Interviewer: The target is a TfoX N-terminal domain-containing protein from Sphingobacteriales.

Target sequence: MAYDEQLANQVRELLSDREDVTEKEMFSGICFMVDQKMCICVSGDELLCRIGSEKVQVELEKGNCRNMMNNGRVMKDYVYVEDTVPGNLKKLNYWVDLCLEFNPLAKSSKKKG

Starting minibinder: SEEELDDLIEFVMIFIFFIKHVDSENVQKAIKELKELAENANEPADELEKKVLKILKKYSPEMAVTFKEAYKEYAASN

Co-folded model of the target and the binder:
Amino acid sequence: MAYDEQLANQVRELLSDREDVTEKEMFSGICFMVDQKMCICVSGDELLCRIGSEKVQVELEKGNCRNMMNNGRVMKDYVYVEDTVPGNLKKLNYWVDLCLEFNPLAKSSKKKG
Amino acid sequence: SEEELDDLIEFVMIFIFFIKHVDSENVQKAIKELKELAENANEPADELEKKVLKILKKYSPEMAVTFKEAYKEYAASN
């Protein structure tokens, strides 16, 4: 198991009042899908947060997360959040709330026919 | 198109997030090559995808299969 199970359990608990959450494990990580769209993922003690392009810029300027690329290319919707200590529910809830706020705006995987 | 290239680059980095803590030298070598490929990419998305799959197959056929399946779902959502 290459993701912190306590951290993943805490994310799961924060999402537990919803009926549209599924989980997808892949290699060293676990992704929480909300409304069948990628929402928040855990690997090690890090989070991958889908928060939308406007919030990405805001949060990167605060210095509380990291760009996925080192070459100046800005990822559209996603940031890395490092050093997420299990038990720091204030920090975790902050990021989960941002991800949930964006999730209805995120594009679905449904086919257009 | 450039949008398709950007989407693939984004997905490569997302995929790296999922494999970065795998305790395997081959996986860590794949990550290094994938990062350099993604950061220097300036080709059509279908050409980049072939290079990504070649790297993954070199180090882990399972990663290559999972990448193809996951990217198909990701691309359909963009």
């Amino acid at each position: 198991m290459a993701y912190d199970e306590q951290l993943a359990n805490q994310v799961r608990e924060l999402l537990s009042d919803r009926e549209d959450v599924t989980e997808k494990e892949m290699f060293s990580g676990i992704c929480f899908m909300v409304d069948q769209k990628m929402c928040i993922c855990v690997s090690g003690d890090e989070l991958l947060c889908r928060i939308g392009s406007e919030k990405v810029q805001v949060e990167l300027e605060k210095g509380n997360c990291r760009n996925m690329m080192n070459n100046g290319r800005v990822m559209k919707d996603y940031v890395y959040v490092e050093d997420t200590v299990p038990g720091n529910l204030k920090k975790l809830n902050y990021w989960v709330d941002l991800c949930l706020e964006f999730n209805p705006l995120a594009k679905s995987s449904k086919k257009k026919g | 198109s450039e949008e398709e290239l950007d989407d693939l680059i984004e997905f490569v980095m997302i995929f790296i997030f999922f494999i970065k803590h795998v305790d395997s030298e081959n996986v860590q070598k794949a990550i290094k090559e994938l990062k350099e490929l993604a950061e220097n990419a300036n080709e059509p998305a279908d050409e980049l995808e072939k290079k990504v799959l070649k790297i993954l197959k070199k180090y882990s056929p399972e990663m290559a299969v999972t990448f193809k399946e996951a990217y198909k779902e990701y691309a359909a959502s963009n």

The structures and outcomes discussed here are all predictions, with no measured affinities behind them.

What happens when the binder's Glu62 is swapped to Trp?

Designer: The variant performs on a par with the start in silico. Glu62, in helix 4, has no steady contact with the target, whereas Trp lies against the target's Phe27. That extra aromatic contact brings no evident benefit, so Glu stays.

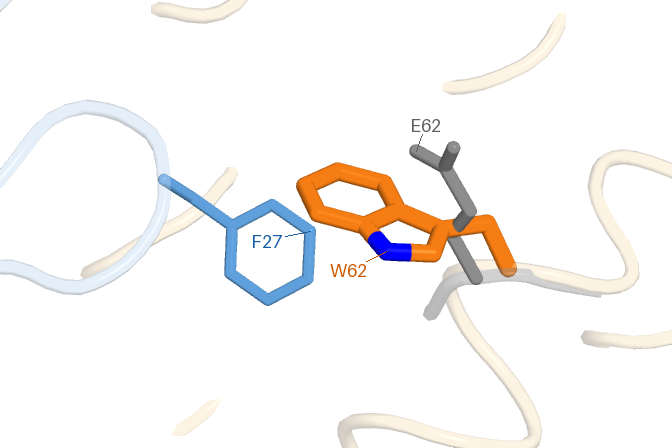
Glu62 to Trp near the target's Phe27, with the old side chain gray, the new one orange and target residues blue. Dashes in these pictures mark polar contacts in a single prediction; some don't hold up in repeat predictions, and the text doesn't count them.

Interviewer: What about Ile14 to Ala together with Phe17 to Val?

Designer: This underperforms severely in silico, and no reliable bound arrangement emerges. Both residues sit in helix 1. Ile14 rests on the target's Met38, Leu48 and Tyr78, while Phe17 fits against its strand residues Cys41 to Ser43, Glu46 to Leu48, and Tyr80. Shrinking both probably leaves this largely hydrophobic surface unfilled, though their shares of the loss can't be separated.

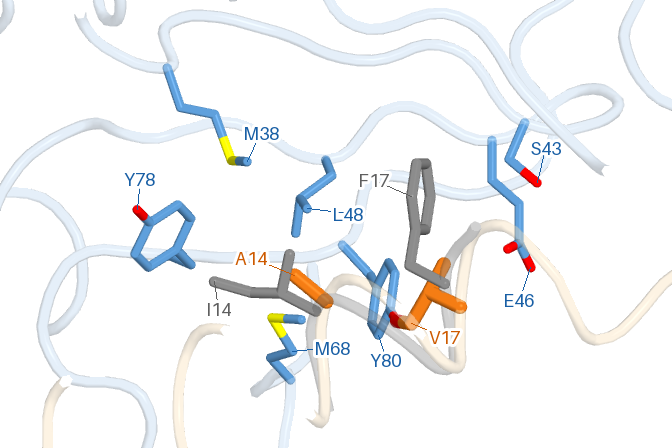
Ile14 to Ala and Phe17 to Val, with the target's Met38, Leu48, Tyr78 and Tyr80.

Interviewer: And Lys20 to Val, at the end of that helix?

Designer: The computed standing hardly moves. Lys20 forms a salt bridge with the target's Glu46 but also lies near its positively charged Arg66. Val only grazes the target's Ser28 and Ser43, and the binder's His21 loses its hydrogen bond to Ser43. Losing an attraction and a repulsion together may cancel out. Lys is retained.

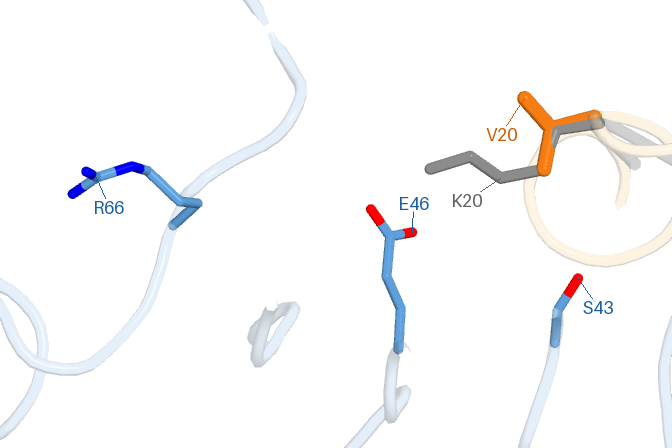
Lys20 to Val beside the target's Ser43, Glu46 and Arg66.

Interviewer: How does Ser77 to Ala fare?

Designer: It ties with the start in silico and isn't kept. Ser77, in the binder's tail, rests on the target's Ser109, while Ala just brushes its Gln36 and Lys37. The original tail contact seems dispensable.

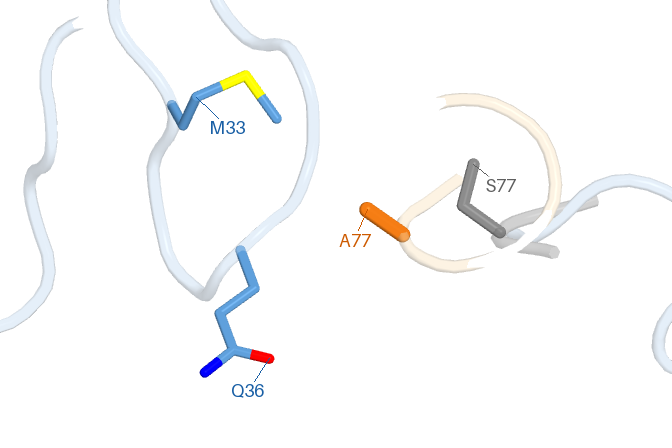
Ser77 to Ala near the target's Met33 and Gln36, with the old binder laid onto the new pose.

Interviewer: Suppose Ser77 goes to Gly, along with Ile9 to Leu?

Designer: The prediction is essentially unchanged. In helix 1, Leu9 meets the target's Met69 and Arg73 just as Ile does, as suits a similar hydrophobic side chain. Gly77 only skims the target's Lys107 to Ser109. Neither swap is adopted.

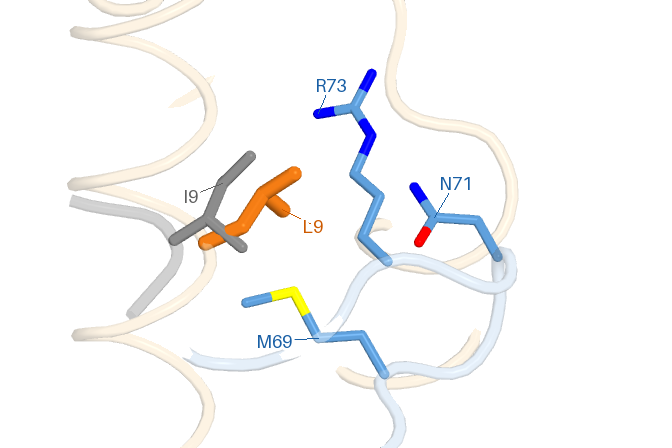
Ile9 to Leu with the target's Met69, Asn71 and Arg73.

Interviewer: What comes of Phe18 to Ser with Glu62 to Ala?

Designer: The pair holds level in silico and is set aside. Phe18, in helix 1, covers the target's Met26, Gly29, Cys31 and Cys41 and hydrogen-bonds through the backbone to its Ser28. Ser keeps the Met26 contact and hydrogen-bonds to the backbone of Met26 and Gly29. These bonds, and a new one from the binder's Glu10 to the target's Tyr78, may offset the missing ring. Position 62 makes no lasting contact either way.

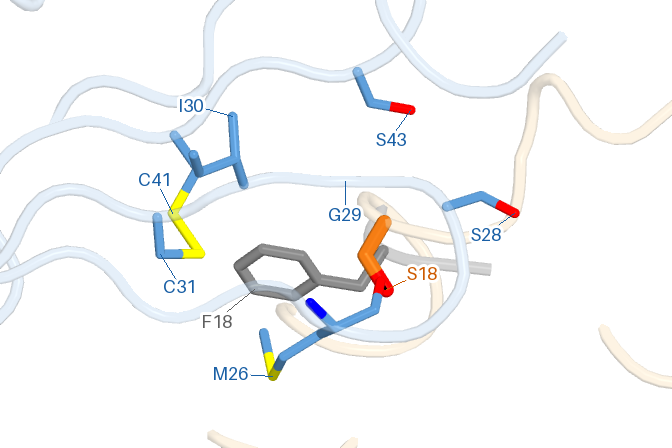
Phe18 to Ser among the target's Met26, Ser28, Gly29, Cys31 and Cys41.

Interviewer: And Asn78 to Lys, at the binder's C-terminus?

Designer: It neither outperforms nor underperforms in silico. Asn makes only glancing contact with the target's Lys107, and Lys brings a positive charge near its Arg50. A flexible chain end may accommodate that repulsion. The start remains the best design so far.

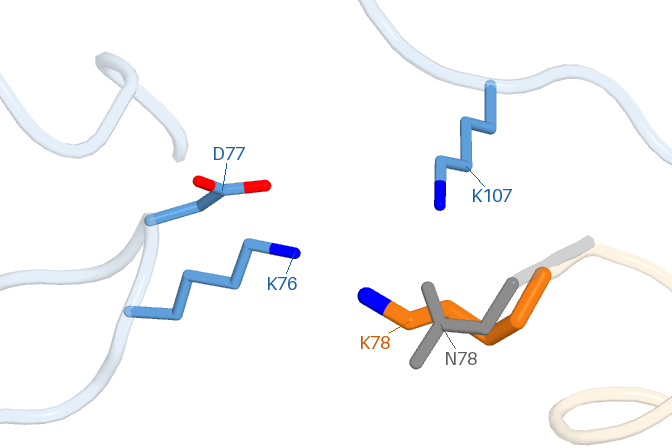
Asn78 to Lys with the target's Lys76, Asp77 and Lys107.

Interviewer: What do Ile19 to Met and Pro61 to Ser do?

Designer: They leave predicted performance about where it is, and neither stays. Met19, in helix 1, leans on the target's Phe27 as Ile does, one hydrophobic chain standing in for another. Position 61, in helix 4, has no consistent target contact as Pro or Ser.

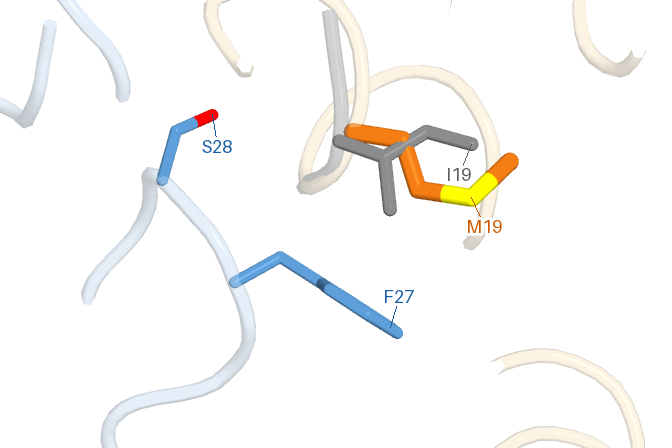
Ile19 to Met next to the target's Phe27 and Ser28.

Interviewer: How about Phe15 to His?

Designer: In silico it matches the start. This helix 1 position touches the target's Phe27 with either ring, so a more polar aromatic seems acceptable. Elsewhere, salt bridges to the target's Arg73 and Lys24 disappear, while the binder's Ala41 gains a backbone hydrogen bond to Arg73. Phe remains.

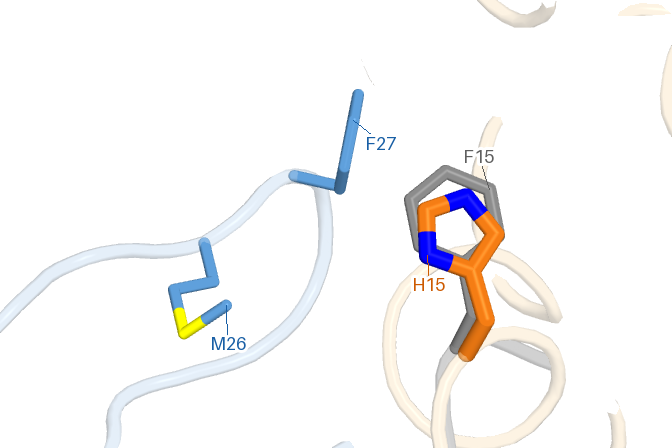
Phe15 to His by the target's Met26 and Phe27.

Interviewer: What is the result of Asp6 to Glu plus Phe17 to Glu?

Designer: The variant underperforms in silico. Glu17 hydrogen-bonds to the target's Tyr80 but gives up most of the ring's packing and puts a negative charge beside the target's Glu46. Earlier in helix 1, Glu6 fails to keep Asp's salt bridge with the target's Arg73. I suspect position 17, since other variants lose that bridge without penalty, but neither swap is isolated.

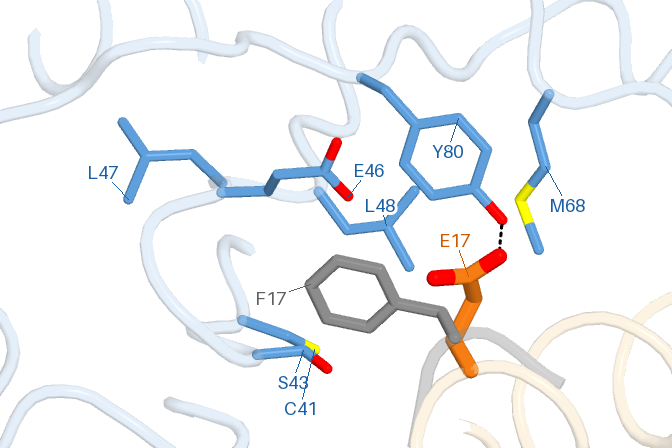
Phe17 to Glu with the target's Cys41, Ser43, Glu46, Leu48 and Tyr80.

Interviewer: And Glu3 to Pro with Phe18 to Met?

Designer: This pair outperforms the start in silico and becomes the best design so far. Met18 keeps Phe's contacts, adds the target's Ile30 and gains a backbone hydrogen bond with its Gly29. A flexible side chain may settle better against this strand. The binder's Glu10 also bonds to the target's Tyr78. Position 3 has no steady contact before or after, but Pro can suit the start of a helix, so either swap could contribute.

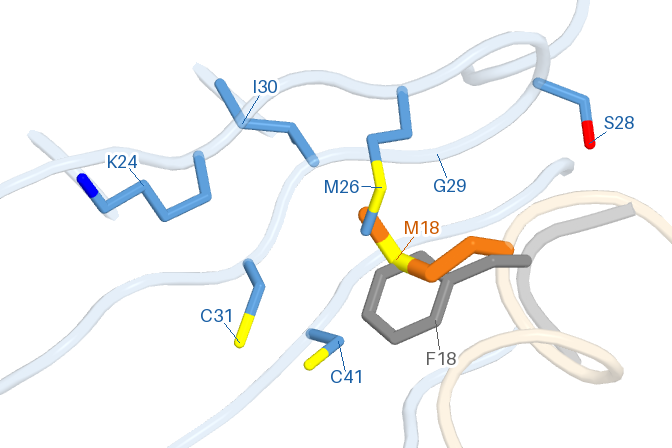
Phe18 to Met among the target's Met26, Gly29, Ile30, Cys31 and Cys41.

Interviewer: On that design, what about Ile19 to Lys and Lys20 to Arg?

Designer: Together they outperform it in silico, and both are carried forward. Lys19 still lies on the target's Phe27, presumably through the hydrocarbon part of its chain. Arg20 keeps the salt bridge to the target's Glu46 and now packs against that residue too. The binder also shifts, bringing its Phe11 onto the target's Met26 and Phe27, and its Met18 onto Phe27. The gain may come from this repositioning as much as from either side chain.

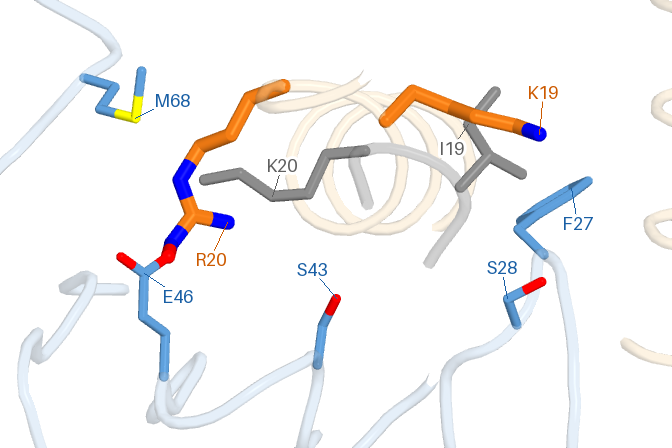
Ile19 to Lys and Lys20 to Arg with the target's Phe27, Ser43 and Glu46.

Interviewer: What if Arg20 then goes to Ala?

Designer: Ala underperforms the best design so far in silico, so Arg stays. The salt bridge and packing with the target's Glu46 vanish, leaving a faint touch on its Ser43, and the binder's Phe11 comes off the target's Met26. Since Val was tolerated here in the starting design, the long positive side chain seems to matter specifically in the shifted pose.

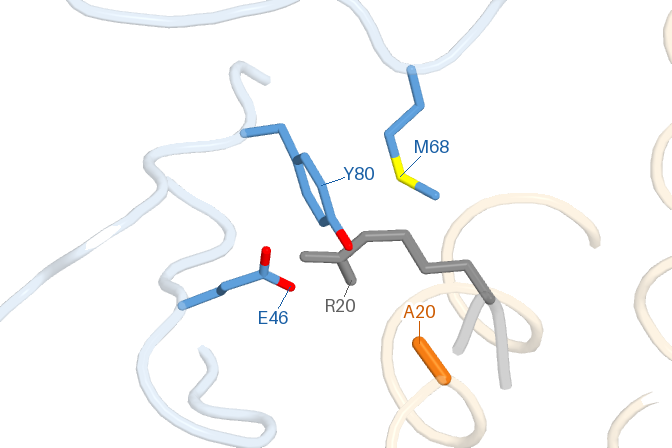
Arg20 to Ala near the target's Glu46, Met68 and Tyr80.

Interviewer: How does Asn78 to Asp compare?

Designer: It outperforms in silico, giving a new best design so far. Asn now just brushes the target's Lys24, and Asp brushes Lys24 and Thr22. Elsewhere, the binder's Asp7 gains a hydrogen bond to the backbone of the target's Ser109, and the binder's Glu73 makes a backbone hydrogen bond to Lys24. A negative charge may suit the nearby lysine, but no salt bridge appears, so the direct contacts explain little.

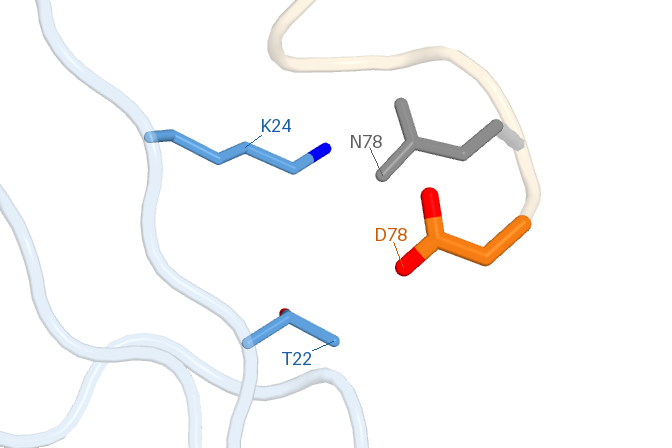
Asn78 to Asp beside the target's Thr22 and Lys24.

Interviewer: And Glu39 to Leu with Ala75 to Lys?

Designer: The predictions show no real difference, and neither is kept. In helix 2, Leu39 preserves Glu's packing on the target's Met69 and Asn71 but loses its hydrogen bond to the Asn70 backbone, which seems expendable. Position 75, in helix 4, only grazes the target's Lys110 in either form.

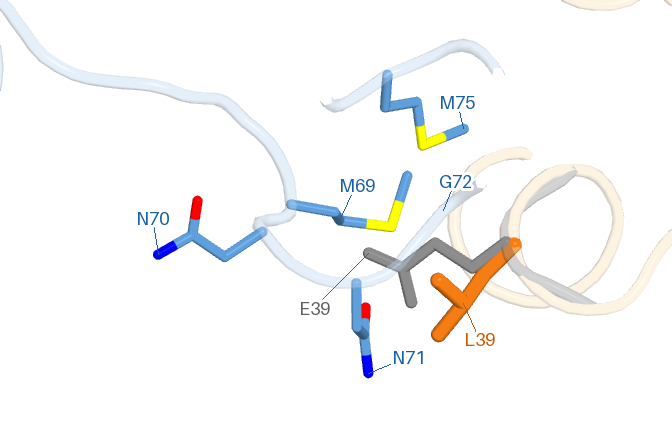
Glu39 to Leu against the target's Met69, Asn70 and Asn71.

Interviewer: What happens with Phe67 to Val, in helix 4?

Designer: The variant underperforms by a wide margin in silico. Phe67 makes only slight contact with the target's Phe27, and Val has no steady contact. Yet the pose moves, and the binder's Pro3 and Asp7 lose their hold on the target's Ser109. So small a direct contact hardly explains the drop. The ring may instead support the binder's own helical packing.

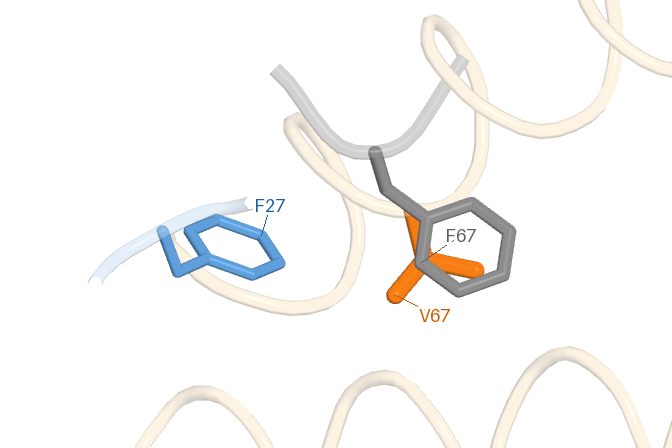
Phe67 to Val near the target's Phe27.

Interviewer: What about Glu4 to Gln with Ile14 to Val?

Designer: That combination underperforms in silico. In the current pose Ile14 reaches the target's Met26, Cys31 and Cys41, whereas the shorter Val meets only its Met38. Gln4, early in helix 1, loses Glu's light touch on the target's Ser109. Poorer hydrophobic filling at position 14 is the likelier cause, though the change at position 4 can't be excluded.

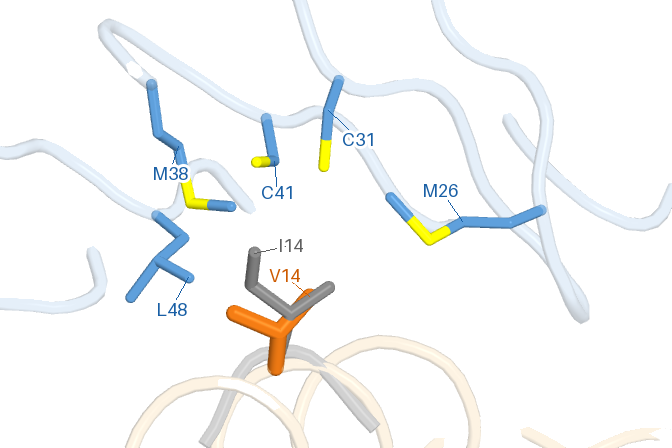
Ile14 to Val with the target's Met26, Cys31, Met38 and Cys41.

Interviewer: And Phe15 to Lys with Glu39 to Val?

Designer: In silico this underperforms drastically, with no dependable pose to inspect. Beforehand, Phe15 rests on the target's Phe27, and Glu39 meets its Met69, Asn70 and Asn71. His and Leu were tolerated at these respective positions in other variants. Replacing a ring with a charge could hurt at 15, as could putting Val, a poor helix former, at 39. This variant doesn't tell them apart.

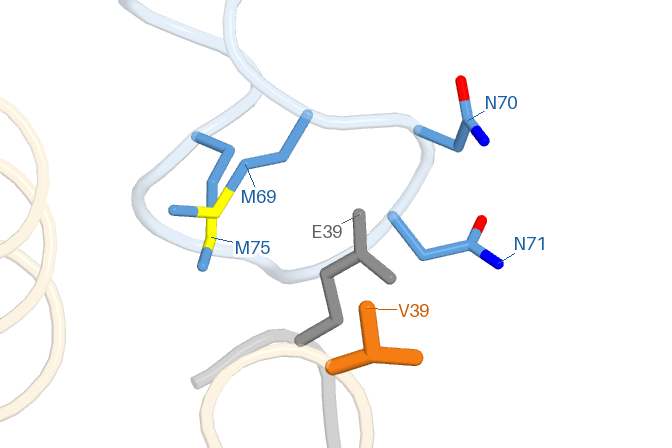
Glu39 to Val near the target's Met69, Asn70 and Asn71, with the variant laid onto the earlier design's pose.

Interviewer: Which design comes out best overall?

Designer: The one carrying Glu3 to Pro, Phe18 to Met, Ile19 to Lys, Lys20 to Arg and Asn78 to Asp. It far outperforms the start in silico, and its interface is predicted with confidence.

Final sequence: SEPELDDLIEFVMIFIFMKRHVDSENVQKAIKELKELAENANEPADELEKKVLKILKKYSPEMAVTFKEAYKEYAASD

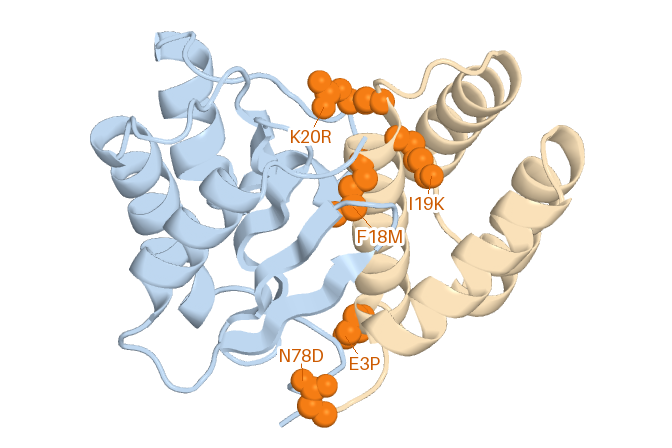
The whole final complex, with the target pale blue, the binder pale orange and side chains that differ from the start as orange spheres.

Interviewer: So what does this target want from a binder?

Designer: The predictions favor a hydrophobic face on helix 1, with Phe17 against the target's Cys41, Leu48 and Tyr80, and Ile14 against its Met26, Cys31 and Cys41. Variants that shrink these residues, or put a charge at 17, underperform, though always with two swaps at once. The target's Phe27 is surrounded by the binder's Phe11, Phe15, Met18 and Lys19. A ring appears safest at 15, while 18 and 19 accept more variety.

Around this core, the final model favors complementary charges: Arg20 for the target's Glu46, Glu10 for its Arg50, and Glu2 and Asp6 for its Arg73. Of these, only Arg20 is probed by a single swap. At the binder's C-terminus, Asp is preferred to Asn.

The predictions argue against trimming Arg20, combining Lys15 with Val39, or shrinking Phe67, which seems to matter despite scarcely meeting the target.